Interviewer: The nanobody covers a helix-and-strand surface of PTS system transporter subunit IIB, where acidic side chains mix with hydrophobic ones.

The target is: MNKKIVAVCESERSLNSLKMAANDLGFDLVYEIQENDNIKNELSIYDIEDASIVLFVTSDSIESIEKIDRFIDREFYEVDPKYIIEDAKSIVSEILIDLN

The starting nanobody, our first template, is: QVQLQESGGGLVQPGGSLRLSCAASGFTVSKKAMSWVRQAPGEGREWVSSIFSIRSKTYYADSVKGRFTIARDNVKNTLYLLMDSLKSDDTAVYYCARGTVFRLSTNGPYWGQGTQVTVSS

Here is the predicted structure of the unmutated complex.
């Protein structure tokens, strides 16, 4: 199974934790950051369609995510950023087992 | 066929304790992440706790951390939620779920029918 995770993060800190996990576990990570209703490094439709899973790393509910309609047909996980910051590797490892 | 059946709910006074059980069949609880989720009247579902298959790592929502303990008994193939220092805000239907997520998707993991916990003086 190809391992490409697409992430929507609310902060650089949680994104950096995911980048470290991607390096350690060997999965591809494509991401954007949403802060104050702004999208940085906006994901393309091709990135989203190619993903094995979508991961929302946000404190707020999914309804508050900008341009959420891009993900309407995608399965996704939501994780509070503090758990990703604490140990992204454990969380992503478990998600990848769950997908298998 | 995966089945989950919750039990152990009831009426308890503030400060009291309960142990919820989730009997699982159709899979081995130690080989999958397991979670507890609750829903108060008129509210959306709230994630409470998870235990991972990898090293049995546990996670708790801030609202329950230090008061609740998630555990499993691999011989009985059963998940538990030990609830101490219960508060009125803990009143909800509690569901166990198979899954690694801290919030359930719309097509979510398997879960049971729920068990009611009521905390009132």
């Amino acid at each position: 199974m190809n391992k490409k995770i697409v992430a929507v993060c609310e902060s650089e800190r949680s994104l950096n934790s995911l980048k470290m996990a991607a390096n350690d576990l060997g999965f591809d990570l494509v991401y954007e950051i949403q802060e104050n209703d702004n999208i940085k490094n906006e994901l393309s439709i091709y990135d989203i369609e190619d993903a094995s899973i979508v991961l929302f790393v946000t404190s707020d509910s999914i309804e508050s995510i900008e341009k959420i309609d891009r993900f309407i047909d995608r399965e996704f996980y939501e994780v509070d950023p503090k758990y990703i910051i604490e140990d992204a590797k454990s969380i992503v490892s478990e998600i990848l087992i769950d997908l298998n | 066929q995966v089945q989950l059946q919750e039990s152990g709910g009831g009426l308890v006074q503030p400060g009291g304790s309960l142990r919820l059980s989730c009997a699982a069949s159709g899979f081995t609880v130690s080989k999958k992440a397991m979670s507890w989720v609750r829903q108060a009247p008129g509210e959306g579902r709230e994630w409470v706790s998870s235990i991972f298959s990898i090293r049995s790592k546990t996670y708790y929502a801030d609202s329950v951390k230090g008061r609740f303990t998630i555990a499993r008994d691999n011989v009985k193939n059963t998940l538990y939620l030990l609830m101490d220092s219960l508060k009125s805000d803990d009143t909800a239907v509690y569901y166990c779920a198979r899954g690694t997520v801290f919030r359930l998707s719309t097509n979510g993991p398997y879960w049971g029918q729920g068990t009611q916990v009521t905390v009132s003086s």

How do they meet?

Designer: Binder CDR1 and CDR2 meet the helix around target E94, while CDR3 reaches the strand around target E78. Numbering is sequential along each chain, without an antibody scheme. All structures and binding effects here are computed, with no experimental check.

Interviewer: What happens with Y59Q and R103K?

Designer: Binder Y59 rests against target Y83 and I91, and binder R103 forms a salt bridge with target E78. The mutant scores below the template and has no reliable pose. Lost aromatic packing may contribute, but neither mutation is isolated.

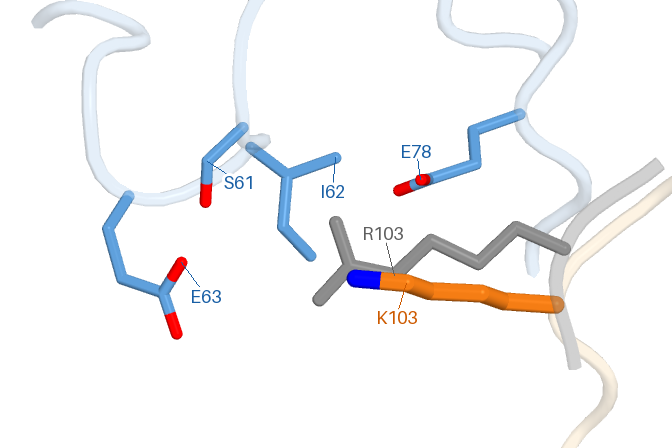
R103K near target E63 and E78, with the old side chain gray, the new one orange and target residues blue. Here and below, any dashes link polar atoms that lie close in one sampled model; some don't hold up in repeat predictions, and the text doesn't count them.

Interviewer: And R103S alone?

Designer: This removes the charge pairing with target E78, and predicted binding is about unchanged. Serine still touches E78, so the salt bridge seems dispensable here.

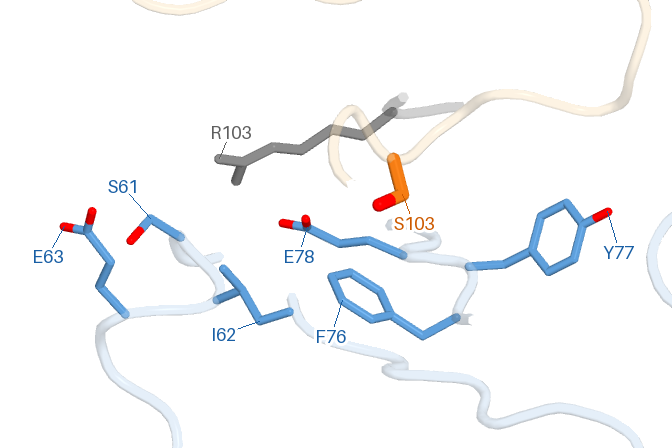
R103S near target Y77 and E78.

Interviewer: What about G99H in CDR3?

Designer: The glycine grazes target D98. The mutant scores level with the template, which stays. Histidine hydrogen-bonds to target Y77 and D98, without evident benefit.

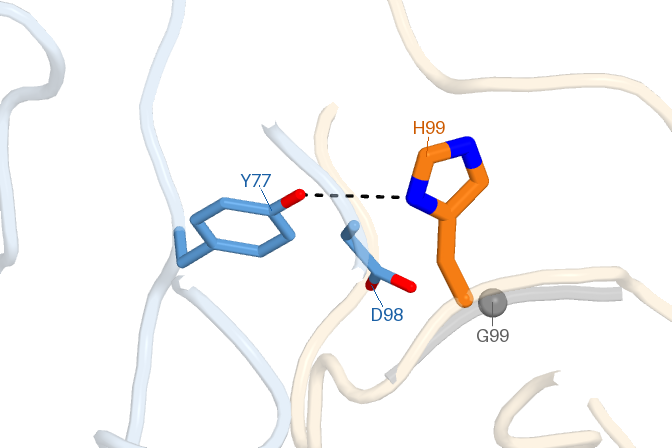
G99H beside target Y77 and D98.

Interviewer: And next door, T100V?

Designer: Threonine touches target E94 and hydrogen-bonds to D98. The mutant is predicted to bind better and becomes the template. Valine nestles among target Y77, E94, I95 and D98. Swapping a hydroxyl for a methyl probably suits this partly hydrophobic spot while adding little bulk.

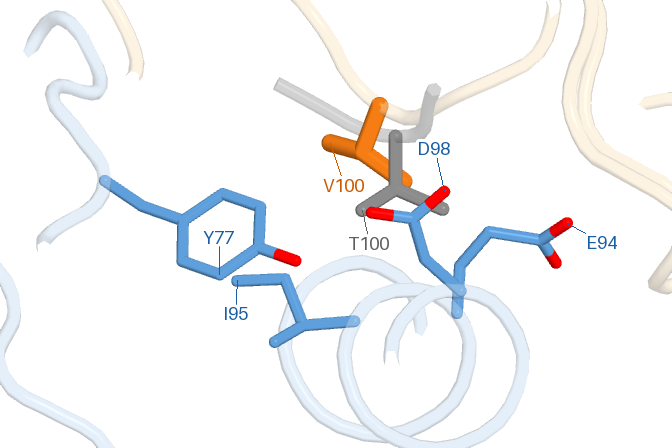
T100V among target Y77, E94, I95 and D98.

Interviewer: What do F52L and F102D do?

Designer: In CDR2, F52 covers target I91 and E94; in CDR3, F102 covers target V79, Y83 and I91. The predicted loss is large, with no dependable pose. Likely costs are reduced packing and a charge on a hydrophobic patch.

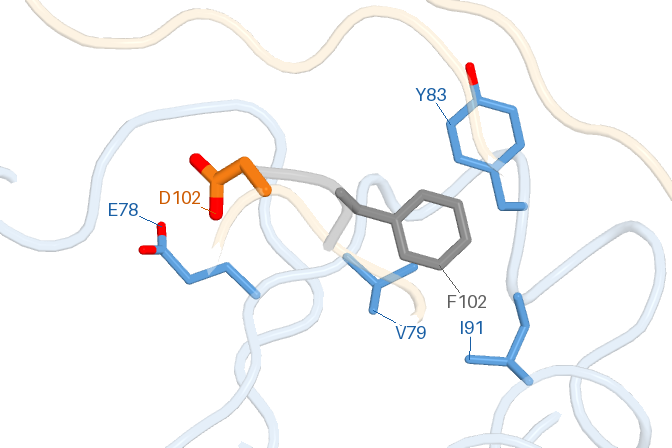
F102D overlaid on the template's pose, near target V79, Y83 and I91.

Interviewer: How about Y59V?

Designer: This CDR2 tyrosine leans on target Y83. The modelled interaction gets much weaker, and the binder's placement is uncertain. Valine is probably too short to replace the ring.

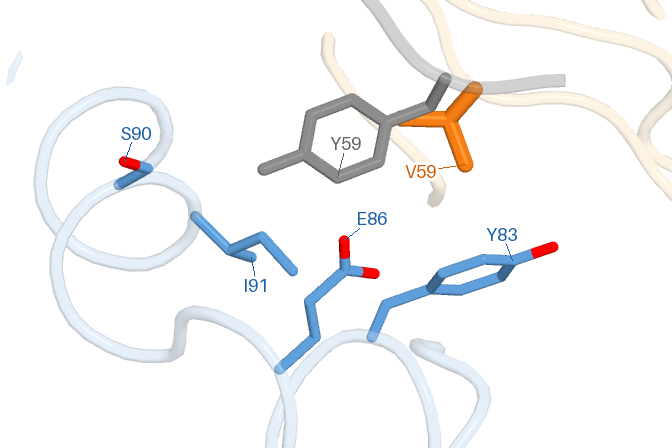
Y59V near target Y83 and I91.

Interviewer: And K32Y in CDR1?

Designer: Lysine hydrogen-bonds to the backbone of target I97. The mutant scores about the same and is not kept. Tyrosine only brushes target E94 and I97, suggesting that bond contributes little.

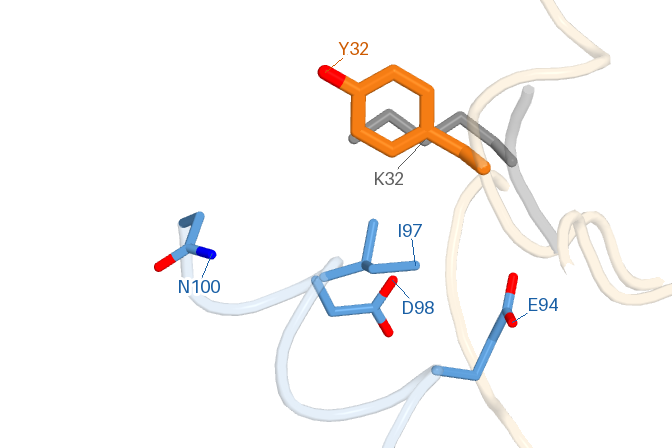
K32Y near target E94 and I97.

Interviewer: What about its neighbor, A33L?

Designer: Alanine sits against target E94 and bonds to it through the binder backbone. Leucine is computed to be very unfavorable, leaving no convincing pose. There is probably no room for it.

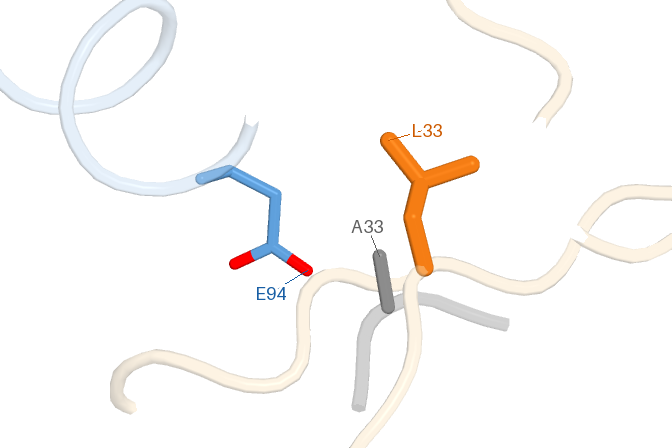
A33L beside target E94.

Interviewer: How does G99S with L104N fare?

Designer: The CDR3 glycine skims target D98, and the leucine skims target Y77 and E78. The mutant scores far below the template. Serine remains marginal, while asparagine gains packing and a backbone hydrogen bond with target F76. These contacts don't explain the loss.

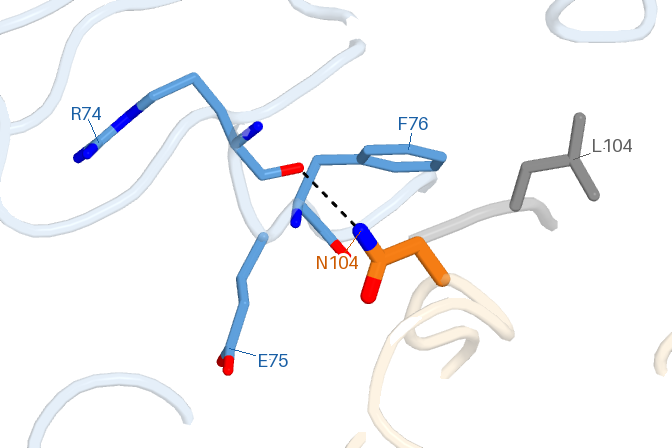
L104N near target E75 and F76, with the old binder overlaid on the new pose.

Interviewer: And S53D with F102M?

Designer: The CDR2 serine hydrogen-bonds to target E94 through both backbone and side chain; the phenylalanine covers target V79, Y83 and I91. The pair is predicted to bind much worse, with no trustworthy pose. Aspartate may repel target E94, though this mutant cannot separate the mutations.

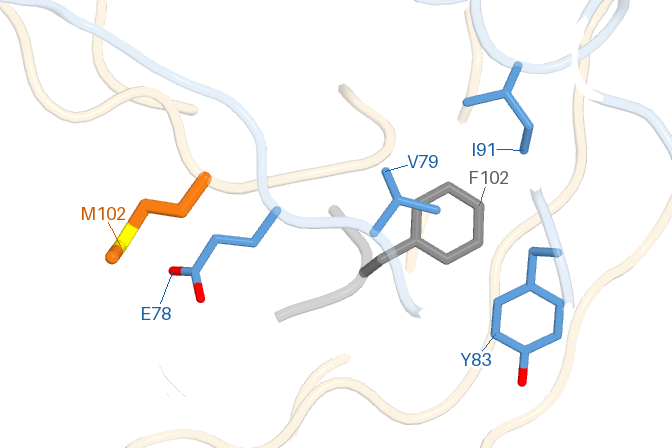
F102M overlaid on the template's pose, near target V79, Y83 and I91.

Interviewer: What if A33L comes with N107D?

Designer: Alanine adjoins target E94, and the CDR3 asparagine touches target E75 and Y77. There is a large predicted loss and no settled pose. A33L alone could account for that, so the aspartate's effect is unclear.

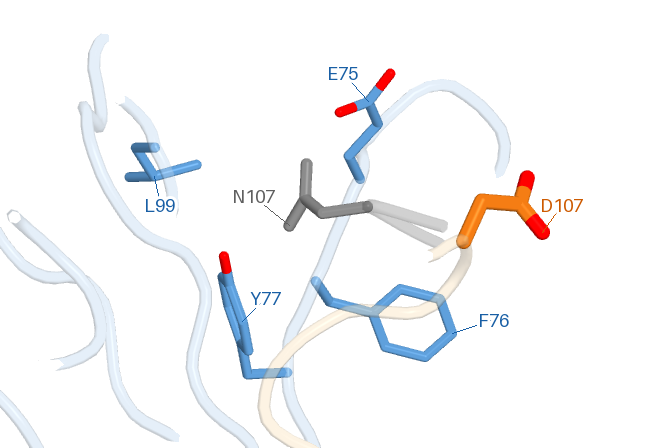
N107D overlaid on the template's pose, near target E75 and Y77.

Interviewer: What about K32S and R103Y?

Designer: Lysine bonds to target I97, while arginine now hydrogen-bonds to target T58 besides pairing with E78. The modelled interaction gets weaker. Serine scarcely reaches target E94, and tyrosine just grazes target F76. Binder K65 also nears target K82, so repulsion may compound the lost bonds.

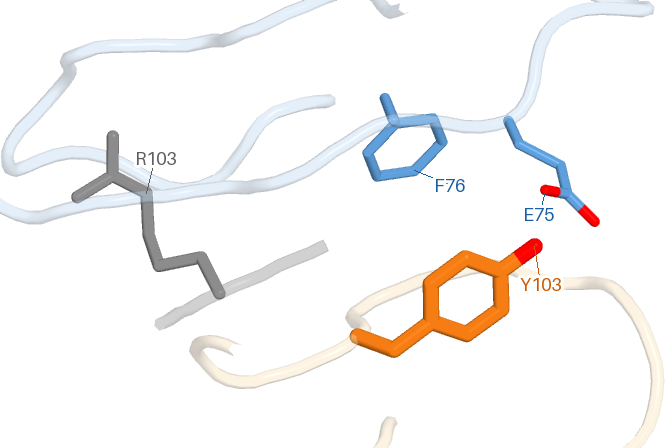
R103Y near target E75 and F76, with the old binder overlaid on the new pose.

Interviewer: And F102L with L104K?

Designer: Phenylalanine lies on target V79, Y83 and I91; leucine lightly meets target Y77 and E78. The mutant scores below the template. Binder L102 adds backbone bonds to target E78 and D80 but loses I91, and binder K104 finds no steady partner. Contacts with target T58, E75 and I97 also disappear, perhaps outweighing the additions.

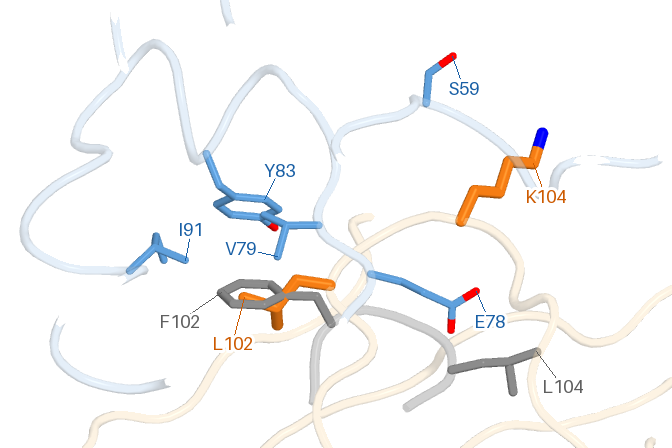
F102L and L104K near target E78, V79, Y83 and I91.

Interviewer: What comes of F52R and Y59I?

Designer: The phenylalanine contacts target I91 and E94, the tyrosine target Y83. Replacing both is computed to be highly unfavorable, and no clear pose emerges. Both rings plausibly supply packing that these replacements cannot.

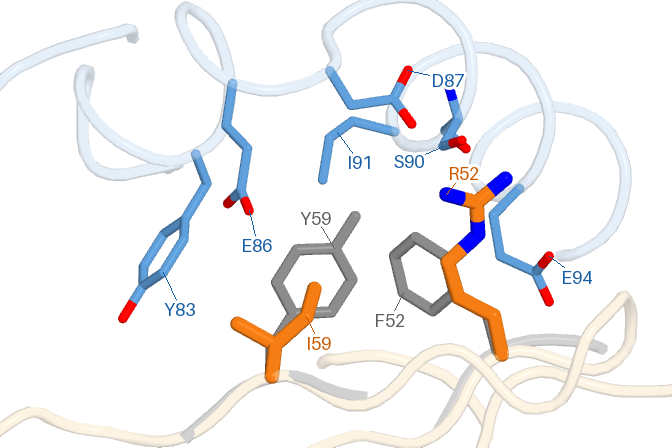
F52R and Y59I overlaid on the template's pose, near target Y83, I91 and E94.

Interviewer: And V100K with R103M?

Designer: Valine sits among target Y77, E94, I95 and D98; arginine holds target T58 and E78. Predicted binding is far worse, with the pose unresolved. Since serine is tolerated at binder position 103 in the starting design, burying lysine is the likelier problem.

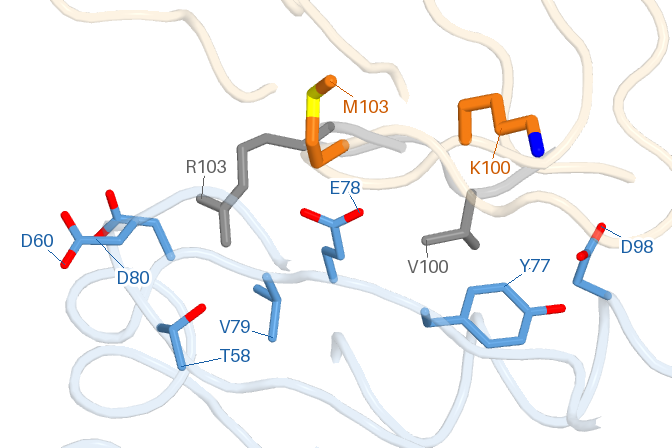
V100K and R103M near target T58, Y77, E78 and D98.

Interviewer: How about K32R with F102M?

Designer: Lysine reaches the backbone of target I97, and phenylalanine covers target V79, Y83 and I91. This is a predicted gain, and both mutations enter the template. Arginine bonds to the backbones of target I97, D98 and N100, methionine keeps the hydrophobic contacts, and binder N107 gains a bond to target Y77. Arginine's several donors may suit the helix end, though either mutation could be responsible. S53D now looks the likelier cause of the earlier loss with F102M.

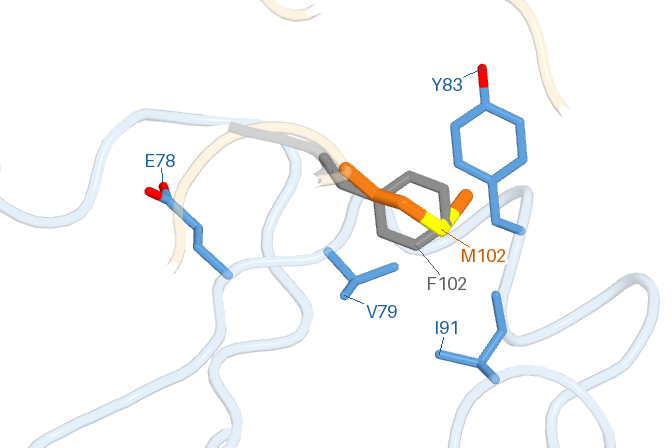
F102M against target V79, Y83 and I91.

Interviewer: What do L104G and N107Y do?

Designer: In this template, leucine touches target F76 and E78, sharing a backbone bond with the latter, and asparagine bonds to target Y77. The modelled interaction gets stronger, so both are carried forward. Glycine keeps the backbone bond. Tyrosine spreads across target I53, E75, Y77, D98 and L99, hydrogen-bonding to the L99 backbone. That coverage may outweigh the loss of binder R55's bond to target S90 and binder V100's packing against target D98, but glycine could also help.

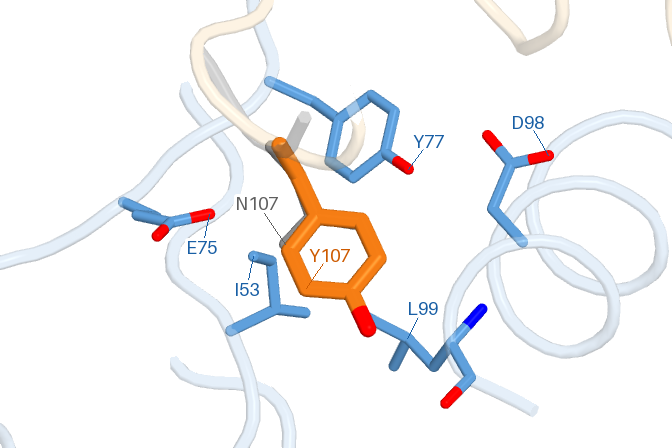
N107Y among target I53, E75, Y77, D98 and L99.

Interviewer: And I54V with V100I?

Designer: The CDR2 isoleucine rests on target S93 and I97, the valine on target Y77, E94 and I95. The mutant scores far below the template. Binder V54 loses that packing, keeping its backbone bond to target E94. Binder I100 retains its packing but loses a backbone bond to target D98, and binder Y107 loses its contact with D98 and its bond to target L99. One site may be underfilled and the other crowded.

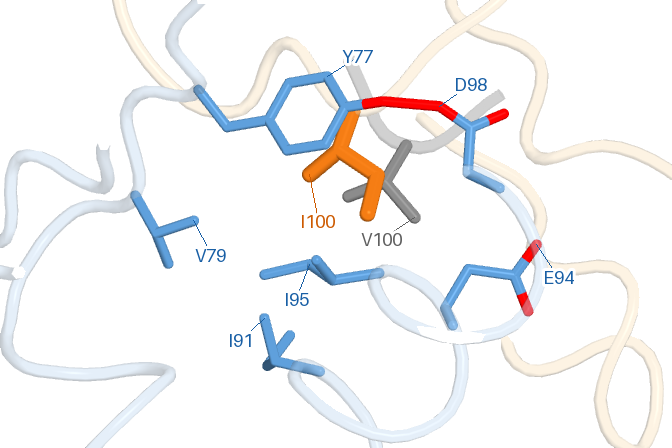
V100I among target Y77, E94, I95 and D98.

Interviewer: Which design comes out best overall?

Designer: The one carrying K32R, T100V, F102M, L104G and N107Y, which has a confidently modelled interface and is predicted to bind far better than the start.

Its sequence is: QVQLQESGGGLVQPGGSLRLSCAASGFTVSKRAMSWVRQAPGEGREWVSSIFSIRSKTYYADSVKGRFTIARDNVKNTLYLLMDSLKSDDTAVYYCARGVVMRGSTYGPYWGQGTQVTVSS

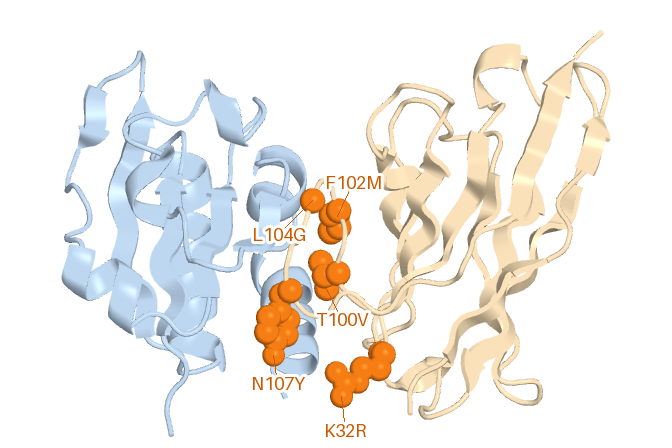
The final complex, with the target pale blue, the binder pale orange and side chains that differ from the start as orange spheres.

Interviewer: So what does this target want from a binder?

Designer: The predictions favor small, uncharged residues around target E94, namely binder A33 and S53, flanked by hydrophobic packing from binder F52 and I54, with binder Y59's ring against target Y83. In CDR3 they favor compact valine at 100, methionine or phenylalanine at 102, and tyrosine at 107 together with glycine at 104. Arginine at binder position 32, paired with M102, appears to suit the target's helix end.

They disfavor bulk at binder position 33 and shortening Y59 to valine. Paired mutations also caution against acid at 53, charge at 52, 100 or 102, and even small size changes at 54 and 100. Although the surface is acidic, the modelled gains seem to come from close packing and backbone hydrogen bonds rather than added positive charge.